Antibody substitutions against a bacterial GIY-YIG domain-containing protein

The target is a GIY-YIG domain-containing protein from Bacteria, possibly one domain of it. The binder is an antibody Fv, a paired heavy and light variable domain, numbered sequentially along each chain.

Target sequence: MTWFIYLAKGKDKSLYTGITTNIKRREKEHNFDNKLGSKSLRAKRPVKIVYSELYNNQSEAREREIEIKSWKRKYKLKLIEGNNGFTRKFSSENVPGP

Starting design: VH: EVKLEESGGGLVQPGGSMKLSCAASGFSSRRPRMDWVRQSPEKGLEWVAEIPHVVDDEAIHYAESVKGRFTVSRDDSKSSVYLQMNSLRAEDTGIYYCSGVGFLYWGQGTLVTVSA VL: QVVLTQSPGIMSASPGEKVTITCSASSSVYELYWFQQKPGTSPKLWIYSASNLVSGVPARFRGSGSGTSYSLTISRMEAEDAATYYCQQHSDDTITFGGGTKLEIK

Backbone model:
Amino acid sequence: MTWFIYLAKGKDKSLYTGITTNIKRREKEHNFDNKLGSKSLRAKRPVKIVYSELYNNQSEAREREIEIKSWKRKYKLKLIEGNNGFTRKFSSENVPGP
Amino acid sequence: EVKLEESGGGLVQPGGSMKLSCAASGFSSRRPRMDWVRQSPEKGLEWVAEIPHVVDDEAIHYAESVKGRFTVSRDDSKSSVYLQMNSLRAEDTGIYYCSGVGFLYWGQGTLVTVSA
Amino acid sequence: QVVLTQSPGIMSASPGEKVTITCSASSSVYELYWFQQKPGTSPKLWIYSASNLVSGVPARFRGSGSGTSYSLTISRMEAEDAATYYCQQHSDDTITFGGGTKLEIK
């Protein structure tokens, strides 16, 4: 089953890292659904997903999520800068990062 | 396969110094963020210091209890991170772990005993 | 800095019993992690971001909470779940742990 890791940006330019099976649905949940969306993003609407990576399973996506959450903001911004709007799949040896 | 191995612990007198090493291998990231954490029966788990991706590039955060006495460093050519401990006190006694990638990976720990 | 208070400090549970361990923070936290540790071994990351199970963690575990109040729940206790559980918070530039909850099997 396909899983995505994503970075979302709130109106205050704060960054949120998450995983989902559907990027567009998850963005709508963060903006409009007070039960399924993130509480931490509720005060920061509108929220836009600005980066994503594709993985074959949830386990790989969760490990990547933990890794990216551990990064300083400037490295998360470098992922976004290197992205031109496409969801990318990377091999384990070519995963972007510091 | 990710592996972390701490070394350099042992017995030291109060006021002494010691340098711990952590050999890191198997990470997909070239410079993973890592942390030093210690554990004692009296205080349980206690975060000690961050080891940022690029040590020279950012302010390094330390626990208040060790500020000014402990210094972290890394040598990417040796895939190693270090904790220089100076002015050691009895309350610094414990097992010291290095941990990587948002605390997902841990070494086995190295025992530091500070005793007269 | 944020102080984490875990409750209870020690508890016992019979096989199949529901277990709830709590972690209370002195102020709201950004990230709340749970660790499992067995004697003679290193801590293991068990739950991250309050509710997300690390891969390989049994589905009987559940993390919940927000703000200052968090819990770890085991729906049905198993012998292998006997361990000490620690909560951990990430705020600003500091990281703190709770005092731990030792969970024993009866």

The site is largely helical. A helix carrying Glu63, Glu65, Ile66, Glu67 and Lys69 runs into a short loop with Trp71 and Lys72, and a second helix follows with Lys74 and Tyr75. It offers acids, lysines and an exposed aromatic patch. In the starting model, heavy-chain Glu50, Asp57 and Glu58 pair with target lysines, His53 packs on Trp71, Tyr75 and Pro98, and light-chain Tyr48 sits over Arg62, Glu65 and Ile66.

Every structure here is computed, and every verdict on binding comes from a predicted interface score, not an experiment. The starting design is the first incumbent, and each mutant is compared with the incumbent of its moment.

1. What happens when heavy-chain Glu50Gly and light-chain Ser55Phe are made together? Glu50, in CDR-H2, forms a salt bridge with target Lys72. Ser55, in CDR-L2, hydrogen-bonds to and packs on target Ser59. Result: the mutant scores far below the incumbent in silico, and the incumbent stays. The model finds no reliable placement, so no new contacts can be read. Glycine has no charge to offer Lys72, which may contribute, but the pair cannot be separated.

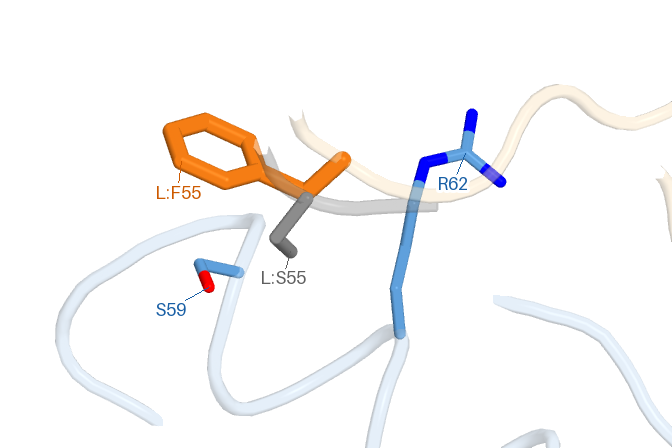
Light-chain Ser55Phe with target residues Ser59 and Arg62; the old side chain is gray, the new one orange and the target blue. The close-ups each come from a single predicted structure, whose polar contacts are dashed; the description keeps to bonds found in a majority of the models.

2. Can light-chain Tyr48Phe/Ser49Arg hold the light-chain side of the site? Tyr48, a framework residue beside CDR-L2, hydrogen-bonds to target Arg62 and Glu65 and packs on Glu65 and Ile66. Its neighbor Ser49 only grazes Lys69. Result: it underperforms the incumbent by a wide margin in silico and is not carried forward. The predicted pose is lost. Phenylalanine keeps the ring but lacks the hydroxyl, while arginine brings positive charge near a lysine; either could be to blame.

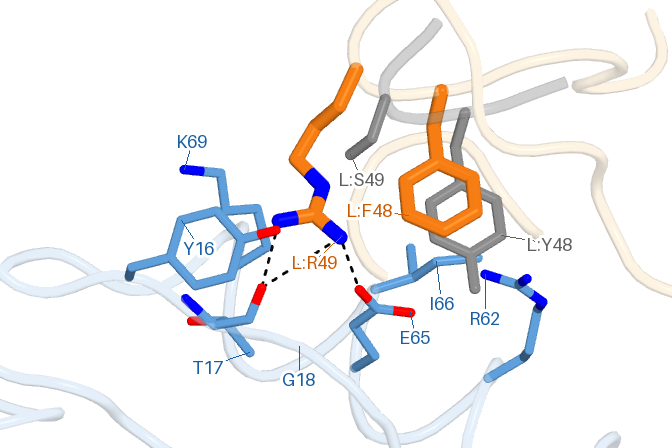
Light-chain Tyr48Phe and Ser49Arg, with target residues including Arg62, Glu65, Ile66 and Lys69.

3. What does light-chain Ser49Arg do alone? The serine it replaces is small and polar, with only a glancing contact to target Lys69. Result: again the predicted score falls far below the incumbent, which is retained. No dependable pose emerges. This substitution is therefore damaging by itself in the model, plausibly because two positive side chains would sit close together.

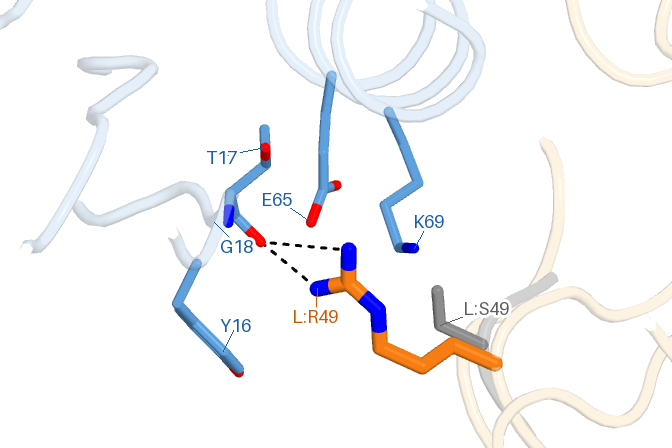
Light-chain Ser49Arg with target residues including Glu65 and Lys69.

4. Does the site accept heavy-chain His53Ala with light-chain Tyr48Asp? His53, in CDR-H2, packs on target Trp71, Tyr75 and Pro98; Tyr48 has the Arg62, Glu65 and Ile66 contacts described above. Result: far below the incumbent in silico, so nothing changes hands. The binder has no trusted placement in this model. Both substitutions remove a ring, and aspartate also adds negative charge near Glu65, but the blame cannot be divided.

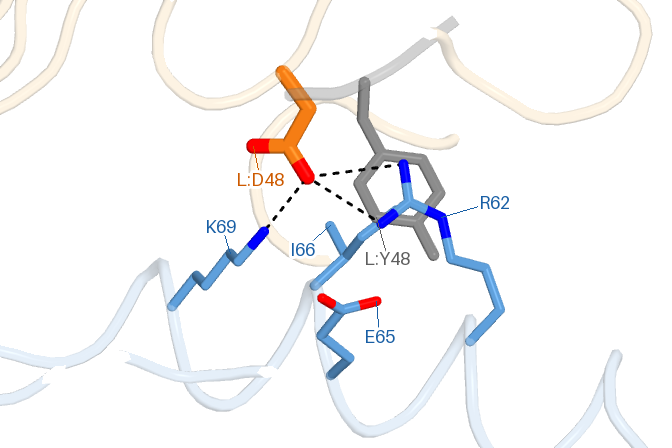
Light-chain Tyr48Asp with target residues Arg62, Glu65, Ile66 and Lys69.

5. Would an uncharged polar residue do at the same spot, as light-chain Tyr48Asn? Asparagine can still hydrogen-bond, but it is much smaller than the tyrosine that spans target Arg62, Glu65 and Ile66. Result: the mutant underperforms in silico, and heavily; the incumbent remains. With no settled pose there are no new contacts to compare. The likely loss is tyrosine's large aromatic surface, which polarity alone does not replace.

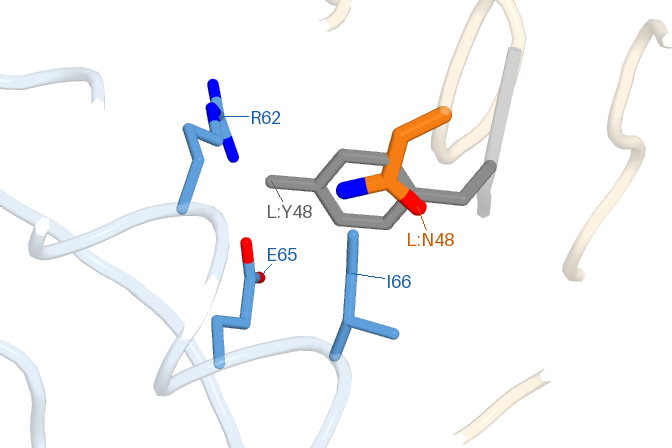
Light-chain Tyr48Asn with target residues Arg62, Glu65 and Ile66.

6. Is negative charge enough at heavy-chain position 50? Glu50Asp keeps the charge that pairs with target Lys72 but shortens the side chain. Result: the predicted score drops far below the incumbent, which keeps its place. The model gives no confident view of where Asp50 would sit. A plausible reading is that the shorter acid cannot serve Lys72 as glutamate does.

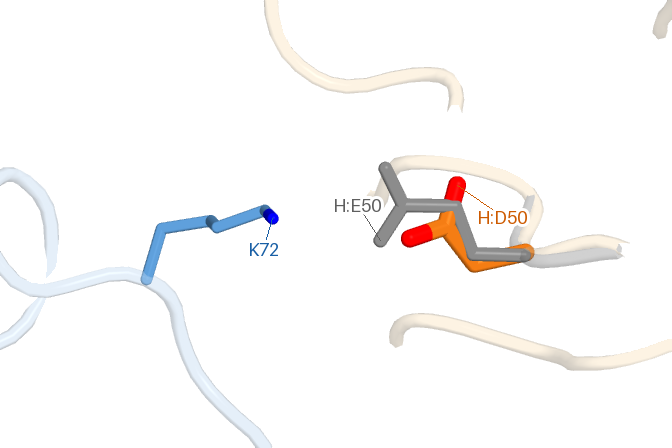
Heavy-chain Glu50Asp with target residue Lys72, the mutant laid onto the earlier design's pose.

7. Can heavy-chain Gly102 in CDR-H3 take a small side chain, as Gly102Ser? The glycine lies at the edge of target Ile66 and Ser70, with only slight contact. Result: this one scores below the incumbent in silico, a plain loss but not a collapse, and is set aside. Ser102 touches the same two residues just as lightly. Elsewhere, heavy-chain Glu58 trades its Lys74 salt bridge for a hydrogen bond to Tyr75, and light-chain Leu45 no longer packs on Ile66. Those losses may account for the drop.

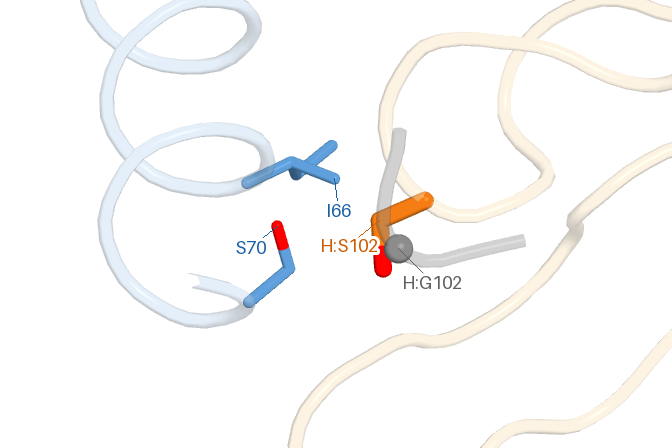
Heavy-chain Gly102Ser with target residues Ile66 and Ser70.

8. Do lightly placed residues tolerate change, as in heavy-chain Arg31Gly/Val54Ile? Arg31, in CDR-H1, only brushes target Pro98, and Val54, in CDR-H2, only brushes Tyr75. Result: far below the incumbent in silico, and not adopted. The predicted pose falls apart. Such slight starting contacts do not explain so large a fall, and the two substitutions were not separated.

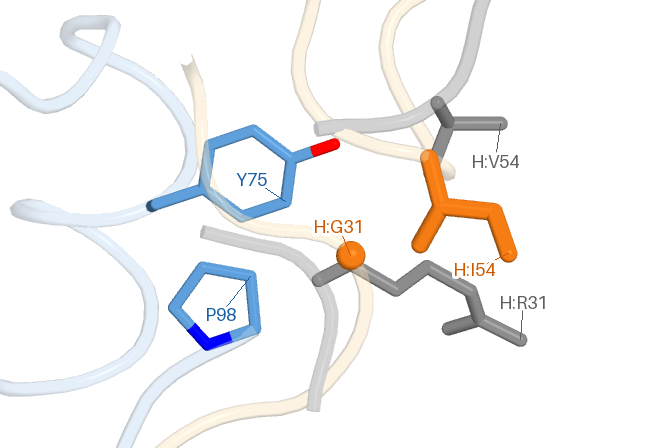
Heavy-chain Val54Ile and Arg31Gly with target residues Tyr75 and Pro98, the mutant laid onto the earlier design's pose.

9. What if the side chain at heavy-chain position 102 is a little bulkier, as Gly102Thr? The glycine still has only its faint contact with target Ile66 and Ser70. Result: the incumbent outperforms this mutant by a large predicted margin and stays. No trustworthy pose is found. Threonine is larger than serine, so limited room beside the target helix is a reasonable inference.

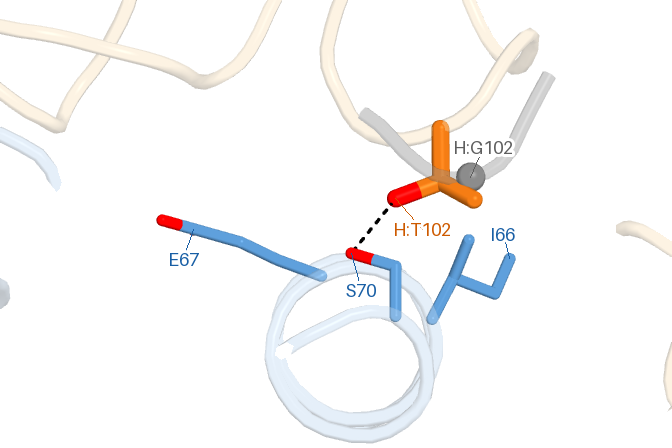
Heavy-chain Gly102Thr with target residues Ile66, Glu67 and Ser70.

10. Can a nonpolar side chain stand in for heavy-chain Glu50, as Glu50Ile? The substitution removes the negative charge paired with target Lys72 while keeping some bulk. Result: in silico it lands far below the incumbent, which is unchanged. Again the interface is not confidently placed. Isoleucine cannot form a salt bridge with lysine, and that is the likeliest cost.

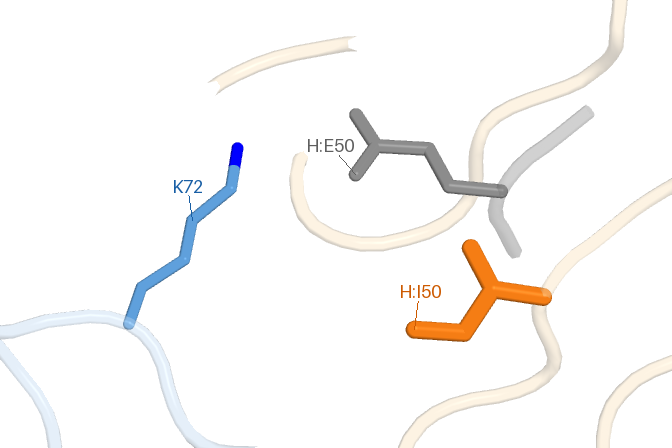
Heavy-chain Glu50Ile with target residue Lys72.

11. Are all the acids equally important? Heavy-chain Glu58Ile/light-chain Glu31Asp changes two. Glu58, in CDR-H2, packs on target Lys72 and Lys74 and forms a salt bridge with Lys74; Glu31, in CDR-L1, forms one with Lys69. Result: the predicted score is level with the incumbent, which is kept. Ile58 only skims Lys74 and Tyr75, and Asp31 has no lasting contact, but heavy-chain Tyr105 now packs on Glu63. That gain may offset the lost salt bridges.

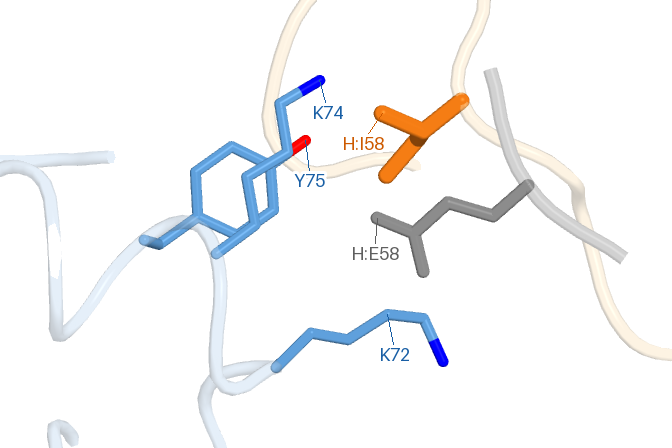
Heavy-chain Glu58Ile with target residues Lys72, Lys74 and Tyr75.

12. What can two idle positions do, in heavy-chain Val55Trp/light-chain Tyr33Arg? Neither Val55, in CDR-H2, nor Tyr33, in CDR-L1, has a steady target contact. Result: the mutant scores above the incumbent in silico, a clear gain, and becomes the new incumbent. The pose shifts. Trp55 packs on target Tyr75, Lys78, Gly97 and Pro98, and its backbone hydrogen-bonds to Lys78; Arg33 merely grazes Lys69 and Ser70. Tryptophan's broad aromatic surface is a likely contributor, though the two were never tested apart.

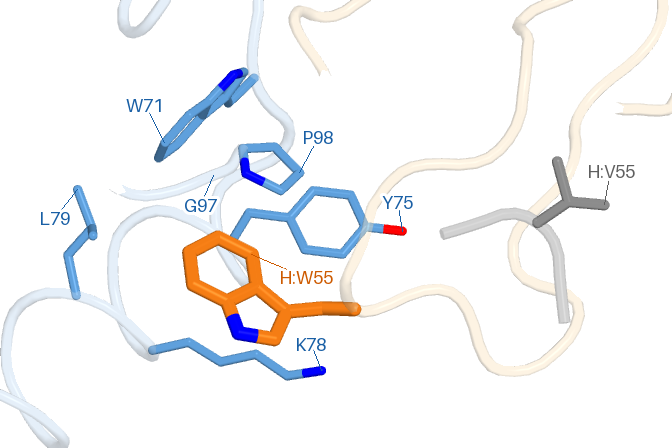
Heavy-chain Val55Trp with target residues Trp71, Tyr75, Lys78, Leu79, Gly97 and Pro98, the old binder laid onto the new pose.

13. Does CDR-H1 benefit from a greasy residue, as heavy-chain Ser28Leu? In the new incumbent, Ser28 packs on target Ser92. Result: no real difference in the predicted score, so the incumbent stays. Leu28 packs on Glu60 and Glu63 instead. A nonpolar side chain has little to offer two acids, which may be why the new contact brings no gain.

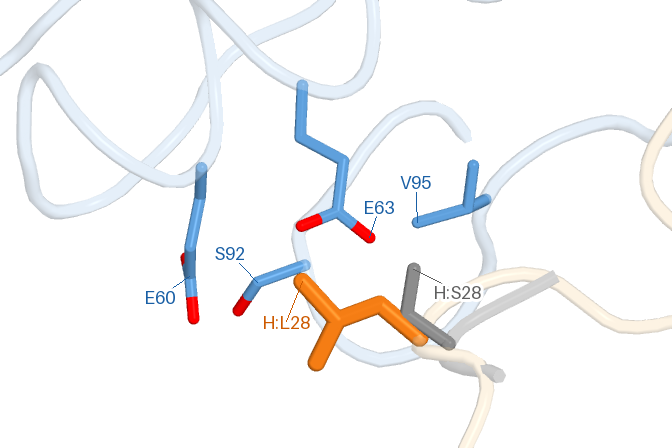
Heavy-chain Ser28Leu with target residues Glu60, Glu63, Ser92 and Val95.

14. Can proline replace heavy-chain Val101 in CDR-H3? Val101Pro alters a residue packed on target Glu63 and Glu67. Result: it underperforms the incumbent in silico, plainly though not drastically, and is dropped. Pro101 keeps Glu67 but loses Glu63. Heavy-chain Glu58 gains salt bridges with Lys72 and Lys74, while heavy-chain Arg33 loses its hydrogen bonds to Glu67 and Ser70. The gains apparently do not cover the losses.

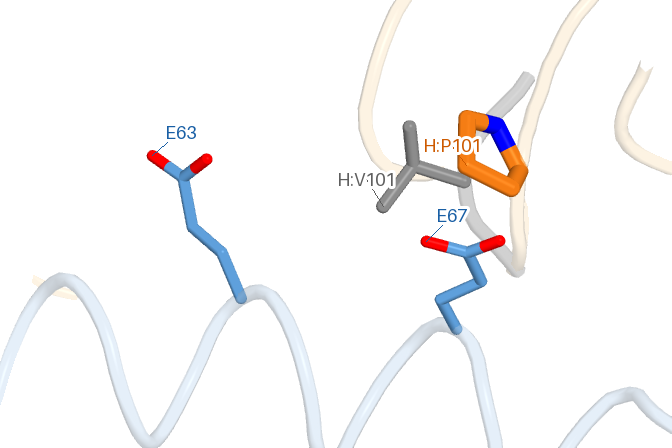
Heavy-chain Val101Pro with target residues Glu63 and Glu67.

15. What does heavy-chain Pro52Leu add to CDR-H2? Pro52 has no steady contact with the target. Result: this single substitution outperforms the incumbent by a large predicted margin and is carried forward. The pose shifts again. Leu52 packs on target Trp71 and Tyr75, joined there by heavy-chain Val54, while Trp55 gives up its packing on Tyr75 and Lys78. Leucine's nonpolar bulk suits an aromatic patch, a likely source of the gain.

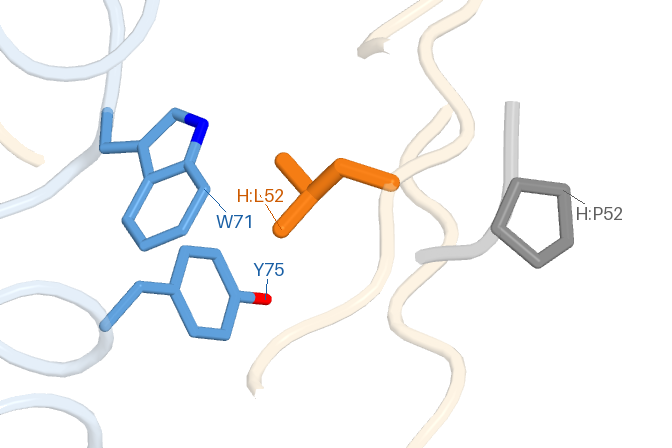
Heavy-chain Pro52Leu with target residues Trp71 and Tyr75, the old binder laid onto the new pose.

16. How do three changes combine in heavy-chain Ser28Asn/light-chain Tyr30Asp/His90Ile? Ser28 now only skims target Glu60 and Glu63. Tyr30, in CDR-L1, has no steady contact. His90, in CDR-L3, hydrogen-bonds to the backbone of Lys69 and packs on Ser70 and Trp71. Result: it scores above the incumbent in silico, clearly, and takes its place. Asn28 hydrogen-bonds to Glu63, Asp30 still touches nothing steadily, and Ile90 keeps only Ser70. Light-chain Asp92 also packs on Lys72 and Arg73. Polar Asn28 plausibly helps beside an acid, but the credit cannot be assigned.

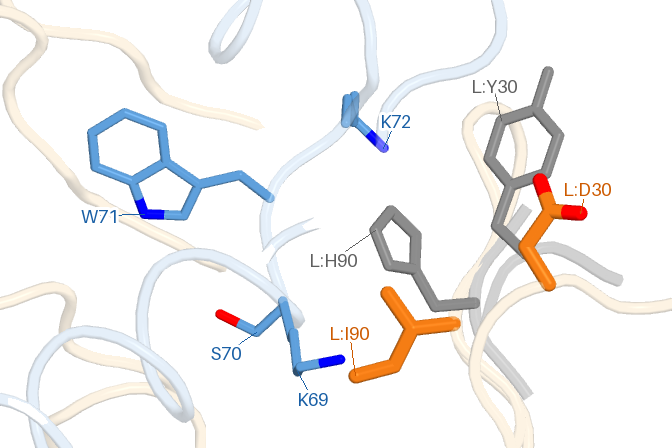
Light-chain His90Ile and Tyr30Asp with target residues Lys69, Ser70, Trp71 and Lys72.

17. Is there room for more bulk in heavy-chain Val54Ile/Val101His/Gly102His? Val54 now packs on target Trp71, Tyr75, Lys78 and Leu79, Val101 on Glu63 and Glu67, and Gly102 lightly meets Ile66, Glu67 and Ser70. Result: the predicted score falls far below the incumbent, which stands. Ile54 keeps only Tyr75. His101 and His102 do make hydrogen bonds, to the backbone of Glu63 and to Ser70, but heavy-chain Arg33 loses its contacts with Glu67 and Ser70. Crowding is a plausible cause, shared among three substitutions.

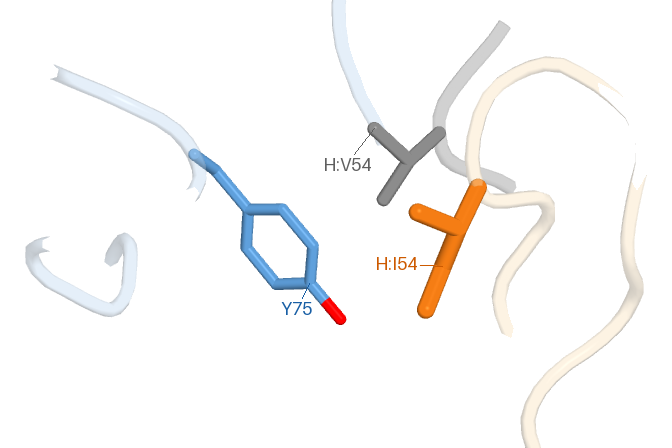
Heavy-chain Val54Ile with target residue Tyr75, the old binder laid onto the new pose.

The best design overall is the mutant from trial 16, which scores far above the starting design in silico.

Final design: VH: EVKLEESGGGLVQPGGSMKLSCAASGFNSRRPRMDWVRQSPEKGLEWVAEILHVWDDEAIHYAESVKGRFTVSRDDSKSSVYLQMNSLRAEDTGIYYCSGVGFLYWGQGTLVTVSA VL: QVVLTQSPGIMSASPGEKVTITCSASSSVDELRWFQQKPGTSPKLWIYSASNLVSGVPARFRGSGSGTSYSLTISRMEAEDAATYYCQQISDDTITFGGGTKLEIK

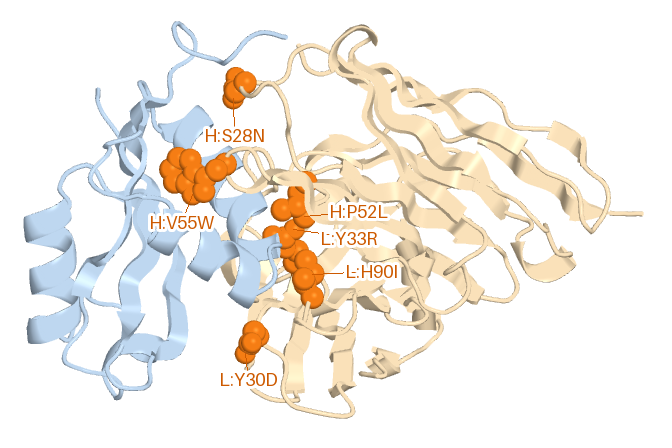
The whole final complex, target pale blue and binder pale orange, with side chains that differ from the start as orange spheres.

What does this target want from a binder? The predictions favor a nonpolar and aromatic CDR-H2: heavy-chain Leu52 and Val54 on target Trp71 and Tyr75, with Trp55 reaching Tyr51, Leu79 and Arg88. Leu52 has the clearest support, having been tested alone. Beside the acids, polar or basic groups fit: heavy-chain Asn28 and Tyr105 hydrogen-bond to Glu63, and Arg33 engages Glu67 and Ser70. Near the lysines, acids suit, as with heavy-chain Asp57 at Lys78.

On the light chain, the predictions favor keeping Tyr48, whose ring and hydroxyl both meet the target, and a small polar Ser49 beside Lys69, where arginine fails even alone. Heavy-chain Gly102 is best left bare: serine costs something, threonine far more. Val101 is better than proline, and isoleucine at 54 did badly twice, though never by itself. Every replacement of Glu50 scored far lower, but all were tried on the starting design, and Glu50 has no listed contact in the final model, so that lesson may not carry over.